The target was a bacterial NADPH-dependent 7-cyano-7-deazaguanine reductase.

Target sequence: MAEYEFKSLGKTTRAPSRELETFPTPPSVTKVVLESDEVTSLCPVTGQPDWETVRIEFEPGNLCIESKSLKLYLWSFREEGVFCEALAARIAKDVFDAIKPKSVAVSITQKPRGGITISAEARLPKIV

Starting minibinder sequence: QRLSRRERREIAREIERRQRRKLGLRVDVEIEFNDRYDTYYIDSERLDDDYDYEDYDPYYAYPVKFRRGRHTFDGVFYADGSVSGRVQ

The two are predicted to dock like this:
């Protein structure tokens, strides 16, 4: 009688990645909104977790952001000490560099601490 | 409605003229139809690329909207000669 081997299984999980993947903008698409309320990072002052809602809105040119890569990208901030304002600017820059859209706006709202709610928005490009 | 090859060429030439006029840049613009996604791809490449990049901010853009015949370009021009936008 064959004996079953018990395996201690950790599934291979995709690692966090800062690489954003892209695909060509479909016809008639003029605006894309990507939103996650499961984003976390660390407070740079206290080291404690911050819980964020991140909303990414863009008007595409040739390219759109691939949403599965975005999931891994947002996960990559889990252990980073970063202010909400800086994170918004960082994500806006990374999206801009990946797809060079007509516009991108990144809004981040943190769960309150000490009765203060913070929301930050970053936009690119800078319009002259 | 889909743009004819001639219409795409006319819009591309207008983008080139406006890049020259607004930013002093000489660019080659192609507007190609992507069969797989049934959409247009706008590619703009500088013709004289022997300049110093330290003097421009890649995140500044100039809004541009114009009409040629029945069709509209709506987008932005960047200092590096690239273009982002849609043709309708």
């Amino acid at each position: 009688m064959a004996e079953y081997e018990f395996k201690s299984l950790g599934k291979t999980t995709r690692a966090p990645s800062r690489e954003l993947e892209t695909f060509p903008t479909p016809p008639s698409v003029t605006k894309v909104v990507l939103e996650s309320d499961e984003v976390t990072s660390l407070c740079p002052v206290t080291g404690q977790p911050d819980w964020e809602t991140v909303r990414i809105e863009f008007e595409p040119g040739n390219l759109c952001i691939e949403s599965k890569s975005l999931k891994l990208y947002l996960w990559s901030f889990r252990e980073e000490g970063v202010f909400c304002e800086a994170l918004a600017a960082r994500i806006a820059k990374d999206v801009f560099d990946a797809i060079k859209p007509k516009s991108v706006a990144v809004s981040i709202t943190q769960k309150p601490r000490g009765g203060i709610t913070i929301s930050a928005e970053a936009r690119l490009p800078k319009i002259v | 409605q889909r743009l004819s090859r001639r219409e795409r060429r006319e819009i591309a030439r207008e983008i080139e003229r406006r890049q020259r006029r607004k930013l002093g840049l000489r660019v080659d613009v192609e507007i190609e139809f992507n069969d797989r996604y049934d959409t247009y791809y706008i590619d703009s490449e500088r013709l004289d690329d022997d300049y110093d990049y330290e003097d421009y901010d890649p995140y500044y853009a100039y809004p541009v909207k114009f009409r040629r015949g029945r069709h509209t370009f709506d987008g932005v021009f960047y200092a590096d000669g690239s273009v982002s936008g849609r043709v309708q």

All structures were generated by a model, and every effect on binding was predicted by scoring them, not measured.

The first mutant combined Y59W and R86L, and its predicted affinity was far lower than that of the starting design. The binder's loop residue Tyr59 had rested against target Lys93, Phe96 and Leu124 and hydrogen-bonded to Asp97, while binder Arg86 had lain against target Thr25 and Gly61. Tryptophan lacks tyrosine's hydroxyl and leucine lacks arginine's reach and charge, but the mutant could not be placed reliably, and either change might have been responsible.

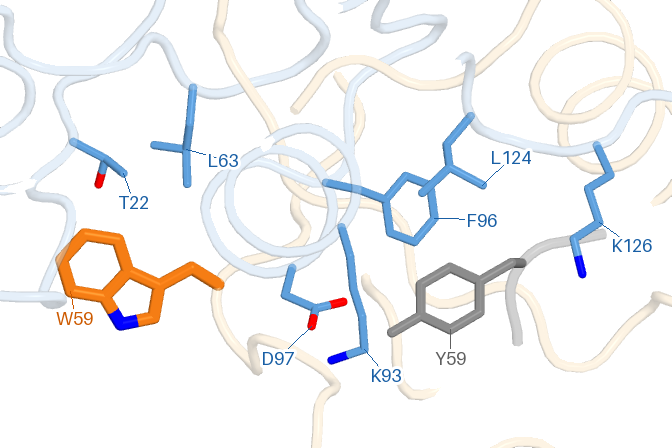
Y59W overlaid on the earlier pose near target Lys93, Phe96, Asp97 and Leu124, with the old side chain gray, the new one orange and target residues blue. Dashes in these pictures mark polar contacts in a single prediction; a bond that most other predictions lack is treated as absent in the text.

I42N, in the binder's second strand, came out far behind the starting design in the prediction. Ile42 had hydrogen-bonded to target Asn62 through its backbone, which asparagine could also do, yet no dependable complex emerged. Isoleucine favors strands, so it may have helped hold that backbone in position.

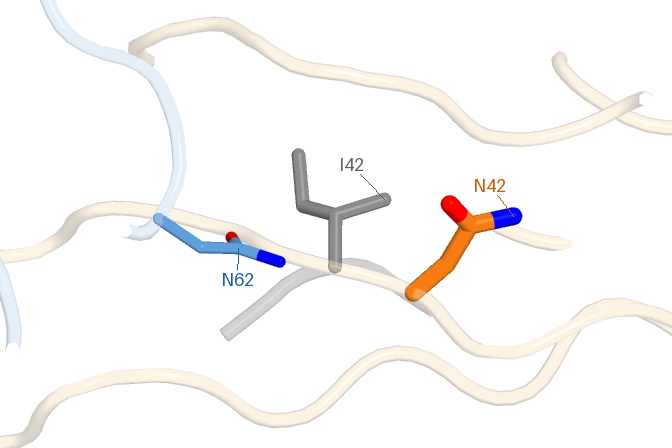
I42N superimposed on the earlier pose beside target Asn62.

With G85D, the design was expected to be a much weaker binder. Gly85, in the binder's fifth strand, had only grazed target Gly61, a contact too slight to explain why the mutant lacked a clear binding mode.

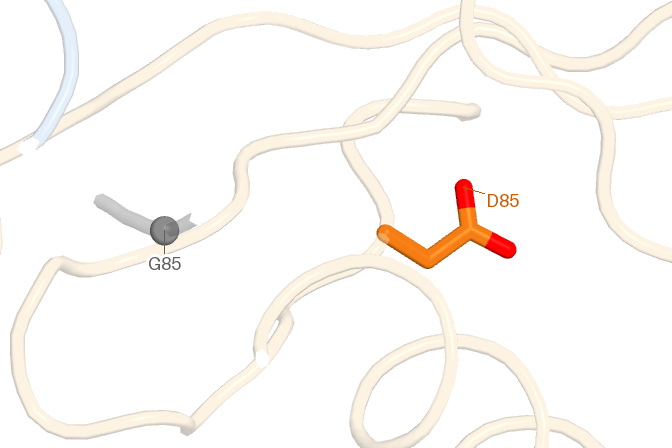
G85D on the earlier pose, with no target residue near enough to show.

G85K put the opposite charge at the same position, and the predicted effect was strongly negative. The placement on the target was again uncertain. Since both charges fared poorly, the binder may have needed glycine's small size or backbone freedom here.

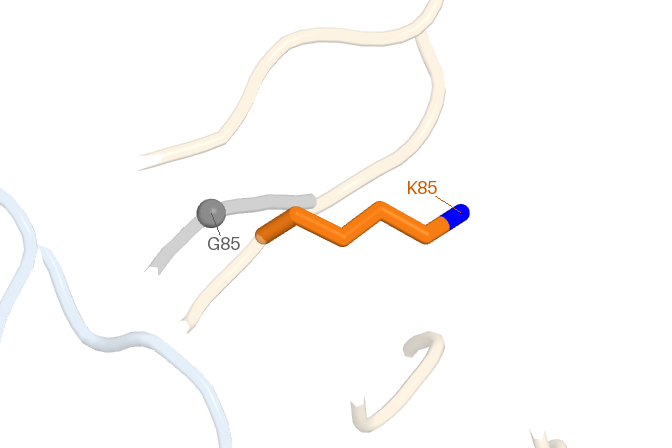
G85K on the earlier pose, with no target residue within drawing range.

The pair D57E and V76L was far inferior by the score. The binder's loop residue Asp57 had formed a salt bridge with target Lys126, and Val76, in its fourth strand, had touched target Lys102. Each substitution kept the chemistry and added a carbon, which might have upset a close fit, but the modelled complex was too uncertain to tell.

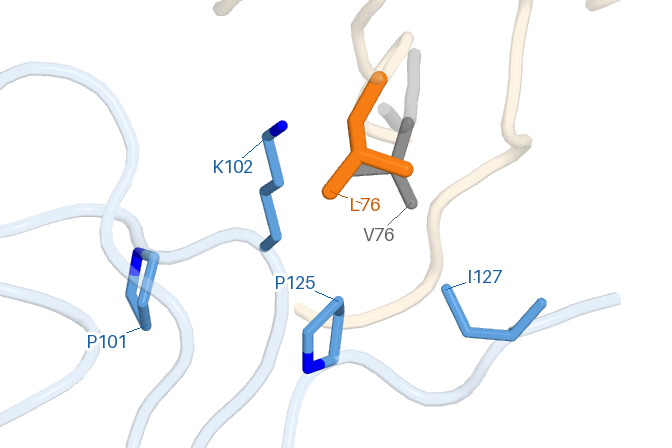
V76L among target Pro101, Lys102, Pro125 and Ile127.

Predicted affinity was much lower for Y41S with Y59M. Binder Tyr41 had leaned on target Asn62, and binder Tyr59 had covered the patch around target Phe96. The mutant gave up both aromatic rings and had no trustworthy interface, so their contributions could not be separated.

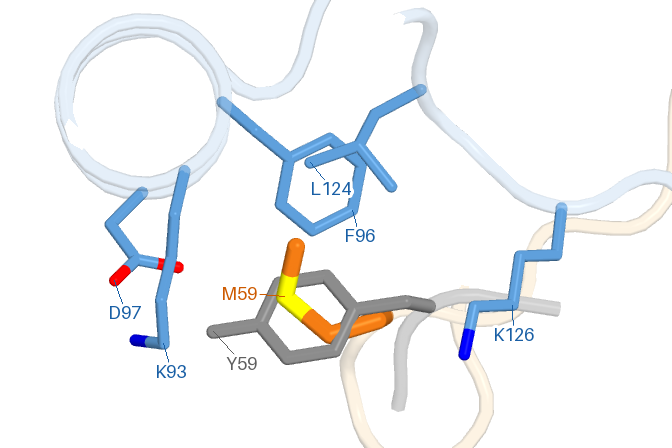
Y59M facing target Lys93, Phe96, Asp97, Leu124 and Lys126.

A mutant carrying D57E and Y78E fell far behind in the prediction, with no convincing placement. Tyr78, in the binder's fourth strand, had nestled against target Phe96, Lys100 and Pro125 and hydrogen-bonded to the backbone of Pro101. Glutamate probably suited those largely nonpolar surfaces poorly, although D57E altered the partner of target Lys126 and could also have mattered.

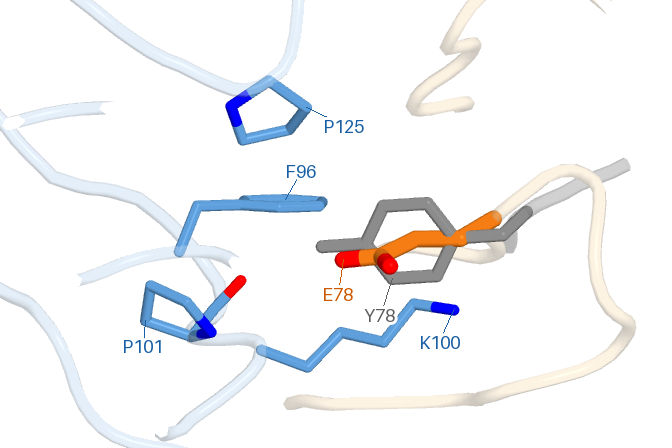
Y78E overlaid on the earlier pose among target Phe96, Lys100, Pro101 and Pro125.

Y59A left predicted affinity about the same, and the starting design remained the best design so far. Alanine lost the tyrosine's contacts with target Lys93, Phe96, Asp97 and Leu124 but kept the main-chain hydrogen bond to Lys126. Binder Ser84 also gained a hydrogen bond to the backbone of target Lys102. Either the ring contributed less than its contacts suggested, or the new bond compensated.

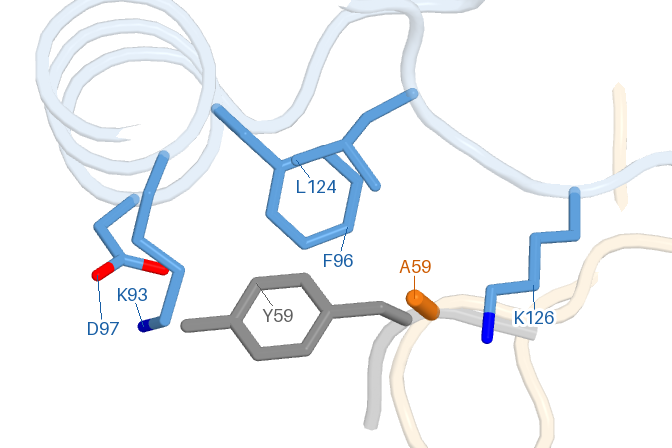
Y59A beside target Lys93, Phe96, Asp97, Leu124 and Lys126.

For Y59K, the predicted effect was large and negative. No reliable new contacts could be read, but alanine had been tolerated, so loss of the ring was an unlikely sole cause. A positive charge near target Lys93 and Lys126, or against nonpolar Phe96 and Leu124, was plausibly worse than an empty space.

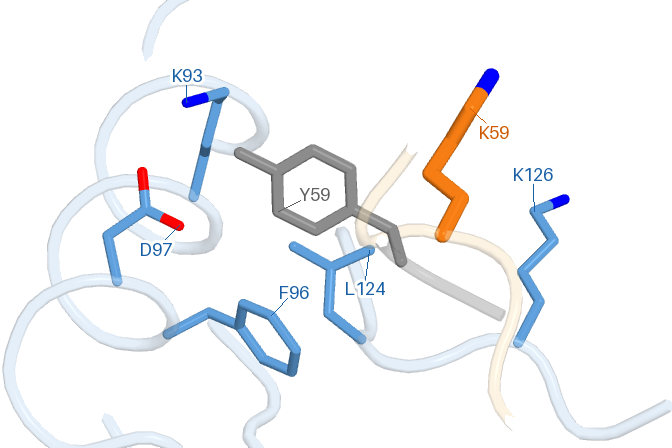
Y59K near target Lys93, Phe96, Asp97, Leu124 and Lys126.

Together, A61Y and S84D were expected to give a far weaker binder. Ala61, in the binder's third strand, had sat against target Pro125 and paired its backbone with those of Lys126 and Val128. Binder Ser84 had hydrogen-bonded to the backbone of target Lys100. The mutant's binding mode was unresolved; tyrosine may have crowded the pairing, or aspartate may have failed to replace serine as a hydrogen-bond donor.

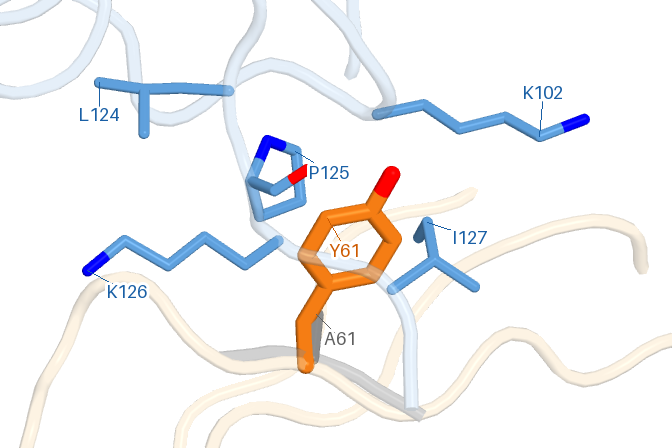
A61Y superimposed on the earlier pose near target Lys102, Pro125, Lys126 and Ile127.

A mutant carrying Y60E and P63Y came out ahead in the prediction and became the best design so far. In the binder's third strand, Glu60 kept the tyrosine's contacts with target Lys126 and Val128 and added a salt bridge to Lys126, while binder Asp57 lost its own bridge to that lysine. Binder Pro63 had touched target Ile127, whereas Tyr63 lay against target Lys102. Charge pairing, the new ring contact or removal of proline from a strand could each have helped. Both substitutions were carried forward.

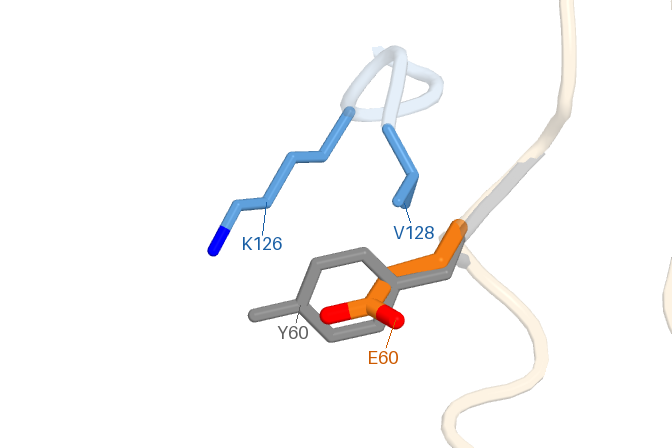
Y60E alongside target Lys126 and Val128.

Adding N34A and E60R made the design far inferior by the score to the best design so far. Binder Asn34 had merely brushed target Pro24, while binder Glu60 had paired with target Lys126. Repulsion between arginine and that lysine was a plausible cause, but the complex was poorly defined and a role for N34A could not be excluded.

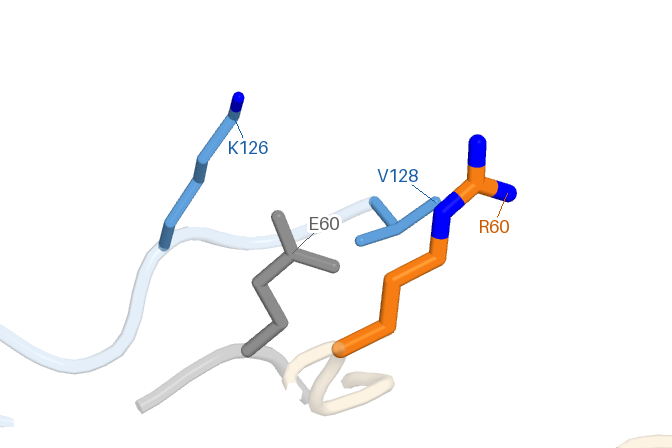
E60R overlaid on the earlier pose beside target Lys126 and Val128.

With R8A, predicted affinity was higher, and this mutant became the best design so far. Neither arginine nor alanine at this position in the binder's first helix made lasting contact with the target. Elsewhere, binder Arg86 exchanged a hydrogen bond to the backbone of target Val29 for bonds to the backbones of Thr25 and Gly61, and binder Gln88 settled against target Thr30. The benefit was presumably indirect, and the contacts did not reveal how it arose.

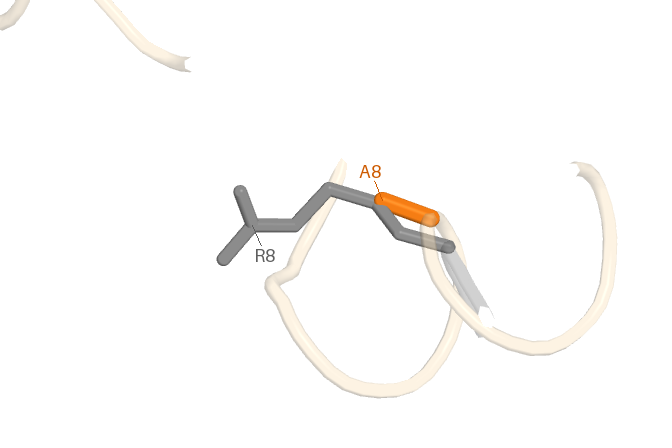
R8A, with no target residue close enough to appear.

On that background, E60D with A61E had a strongly negative predicted effect and left no credible interface. Binder Glu60 had lain along target Lys126 and Val128, and binder Ala61 against target Pro125. Aspartate may have been too short for the first role, or glutamate too large and charged for the second.

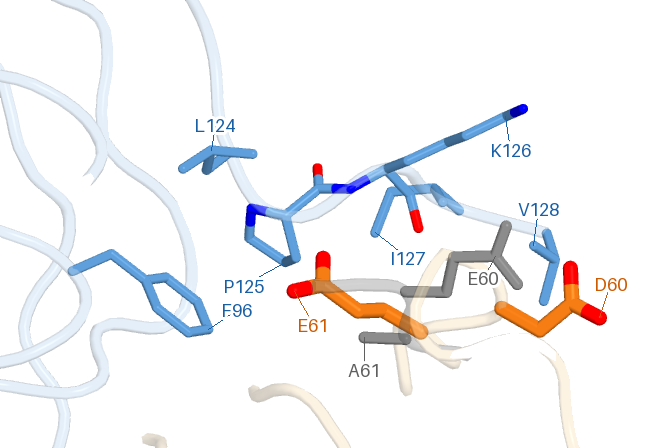
A61E and E60D on the earlier pose near target Phe96, Pro125, Lys126 and Val128.

A61S alone was expected to make a much weaker binder. Serine could in principle have kept alanine's backbone bonds to target Lys126 and Val128, but the mutant could not be positioned with confidence. The spot beside target Pro125 apparently favored a small, nonpolar side chain, consistent with the mutants that had carried tyrosine or glutamate there.

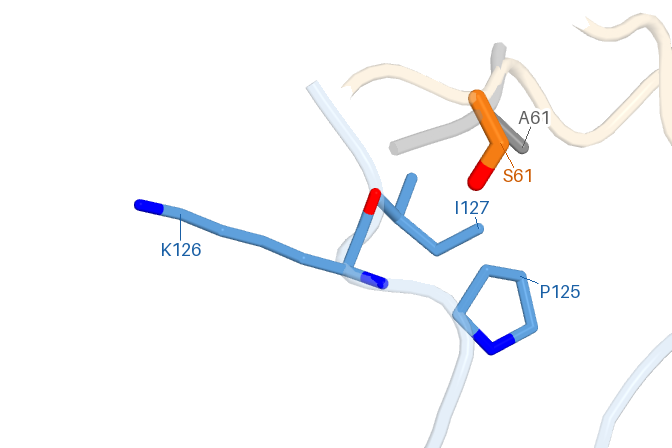
A61S superimposed on the earlier pose beside target Pro125, Lys126 and Ile127.

The combination of Y40Q and Y62E came out behind the best design so far in the prediction. Binder Tyr40 had rested on target Pro27 and binder Tyr62 on target Val128, whereas the glutamine only skimmed target Asn62 and the glutamate hardly reached Val128. Binder Thr39 and Arg86 also lost hydrogen bonds to the backbone of target Thr25, and binder Tyr41 left target Pro24. Aromatic rings probably covered proline and valine better than polar side chains did, though neither substitution was tested alone.

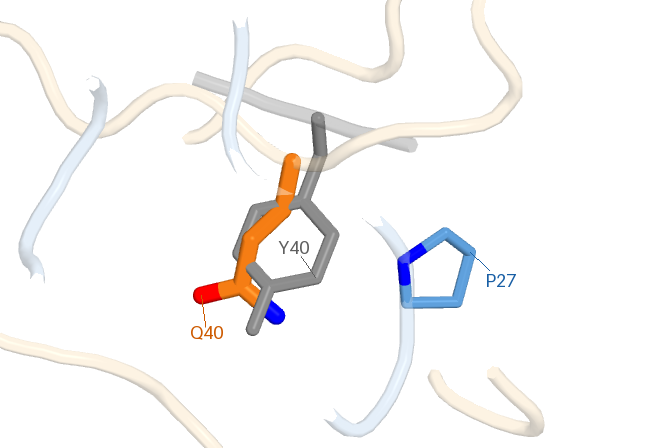
Y40Q next to target Pro27.

The best design overall carried R8A, Y60E and P63Y, and its predicted affinity was far higher than that of the starting design.

Final sequence: QRLSRREAREIAREIERRQRRKLGLRVDVEIEFNDRYDTYYIDSERLDDDYDYEDYDPYEAYYVKFRRGRHTFDGVFYADGSVSGRVQ

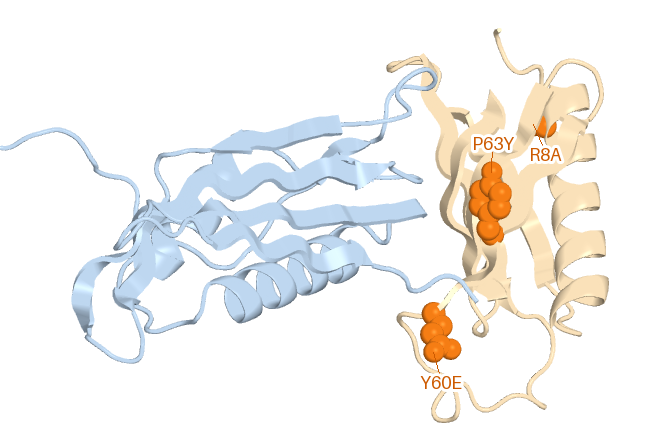
The whole final complex, with the target pale blue, the binder pale orange and the side chains changed by R8A, Y60E and P63Y as orange spheres.

The predictions favored a binder whose backbone at positions 59 and 61 paired with target Lys126 and Val128, with a small, nonpolar alanine at 61. They preferred glutamate at binder position 60 together with tyrosine at 63, facing target Lys126 and Lys102 respectively, and accepted tyrosine or alanine at 59. In the best model, binder Tyr78 covered target Phe96 and Pro125, while acidic binder residues Asp74 and Asp80 met target Lys102 and Lys100, supported by binder Val76, Ser82 and Ser84. The binder's tyrosines at 40, 41 and 62 covered target Pro27, Pro24 and Val128, and its Thr39 and Arg86 hydrogen-bonded to the target backbone at Thr25. Many of these roles were inferred from contacts and never tested singly.

The predictions argued against lysine at binder position 59, even serine at 61, asparagine in place of Ile42 and either charge in place of Gly85. Paired substitutions also cast doubt on a positive charge at 60 and on polar replacements for the tyrosines at 40, 41, 62 and 78. Away from the interface, alanine was favored over arginine at position 8.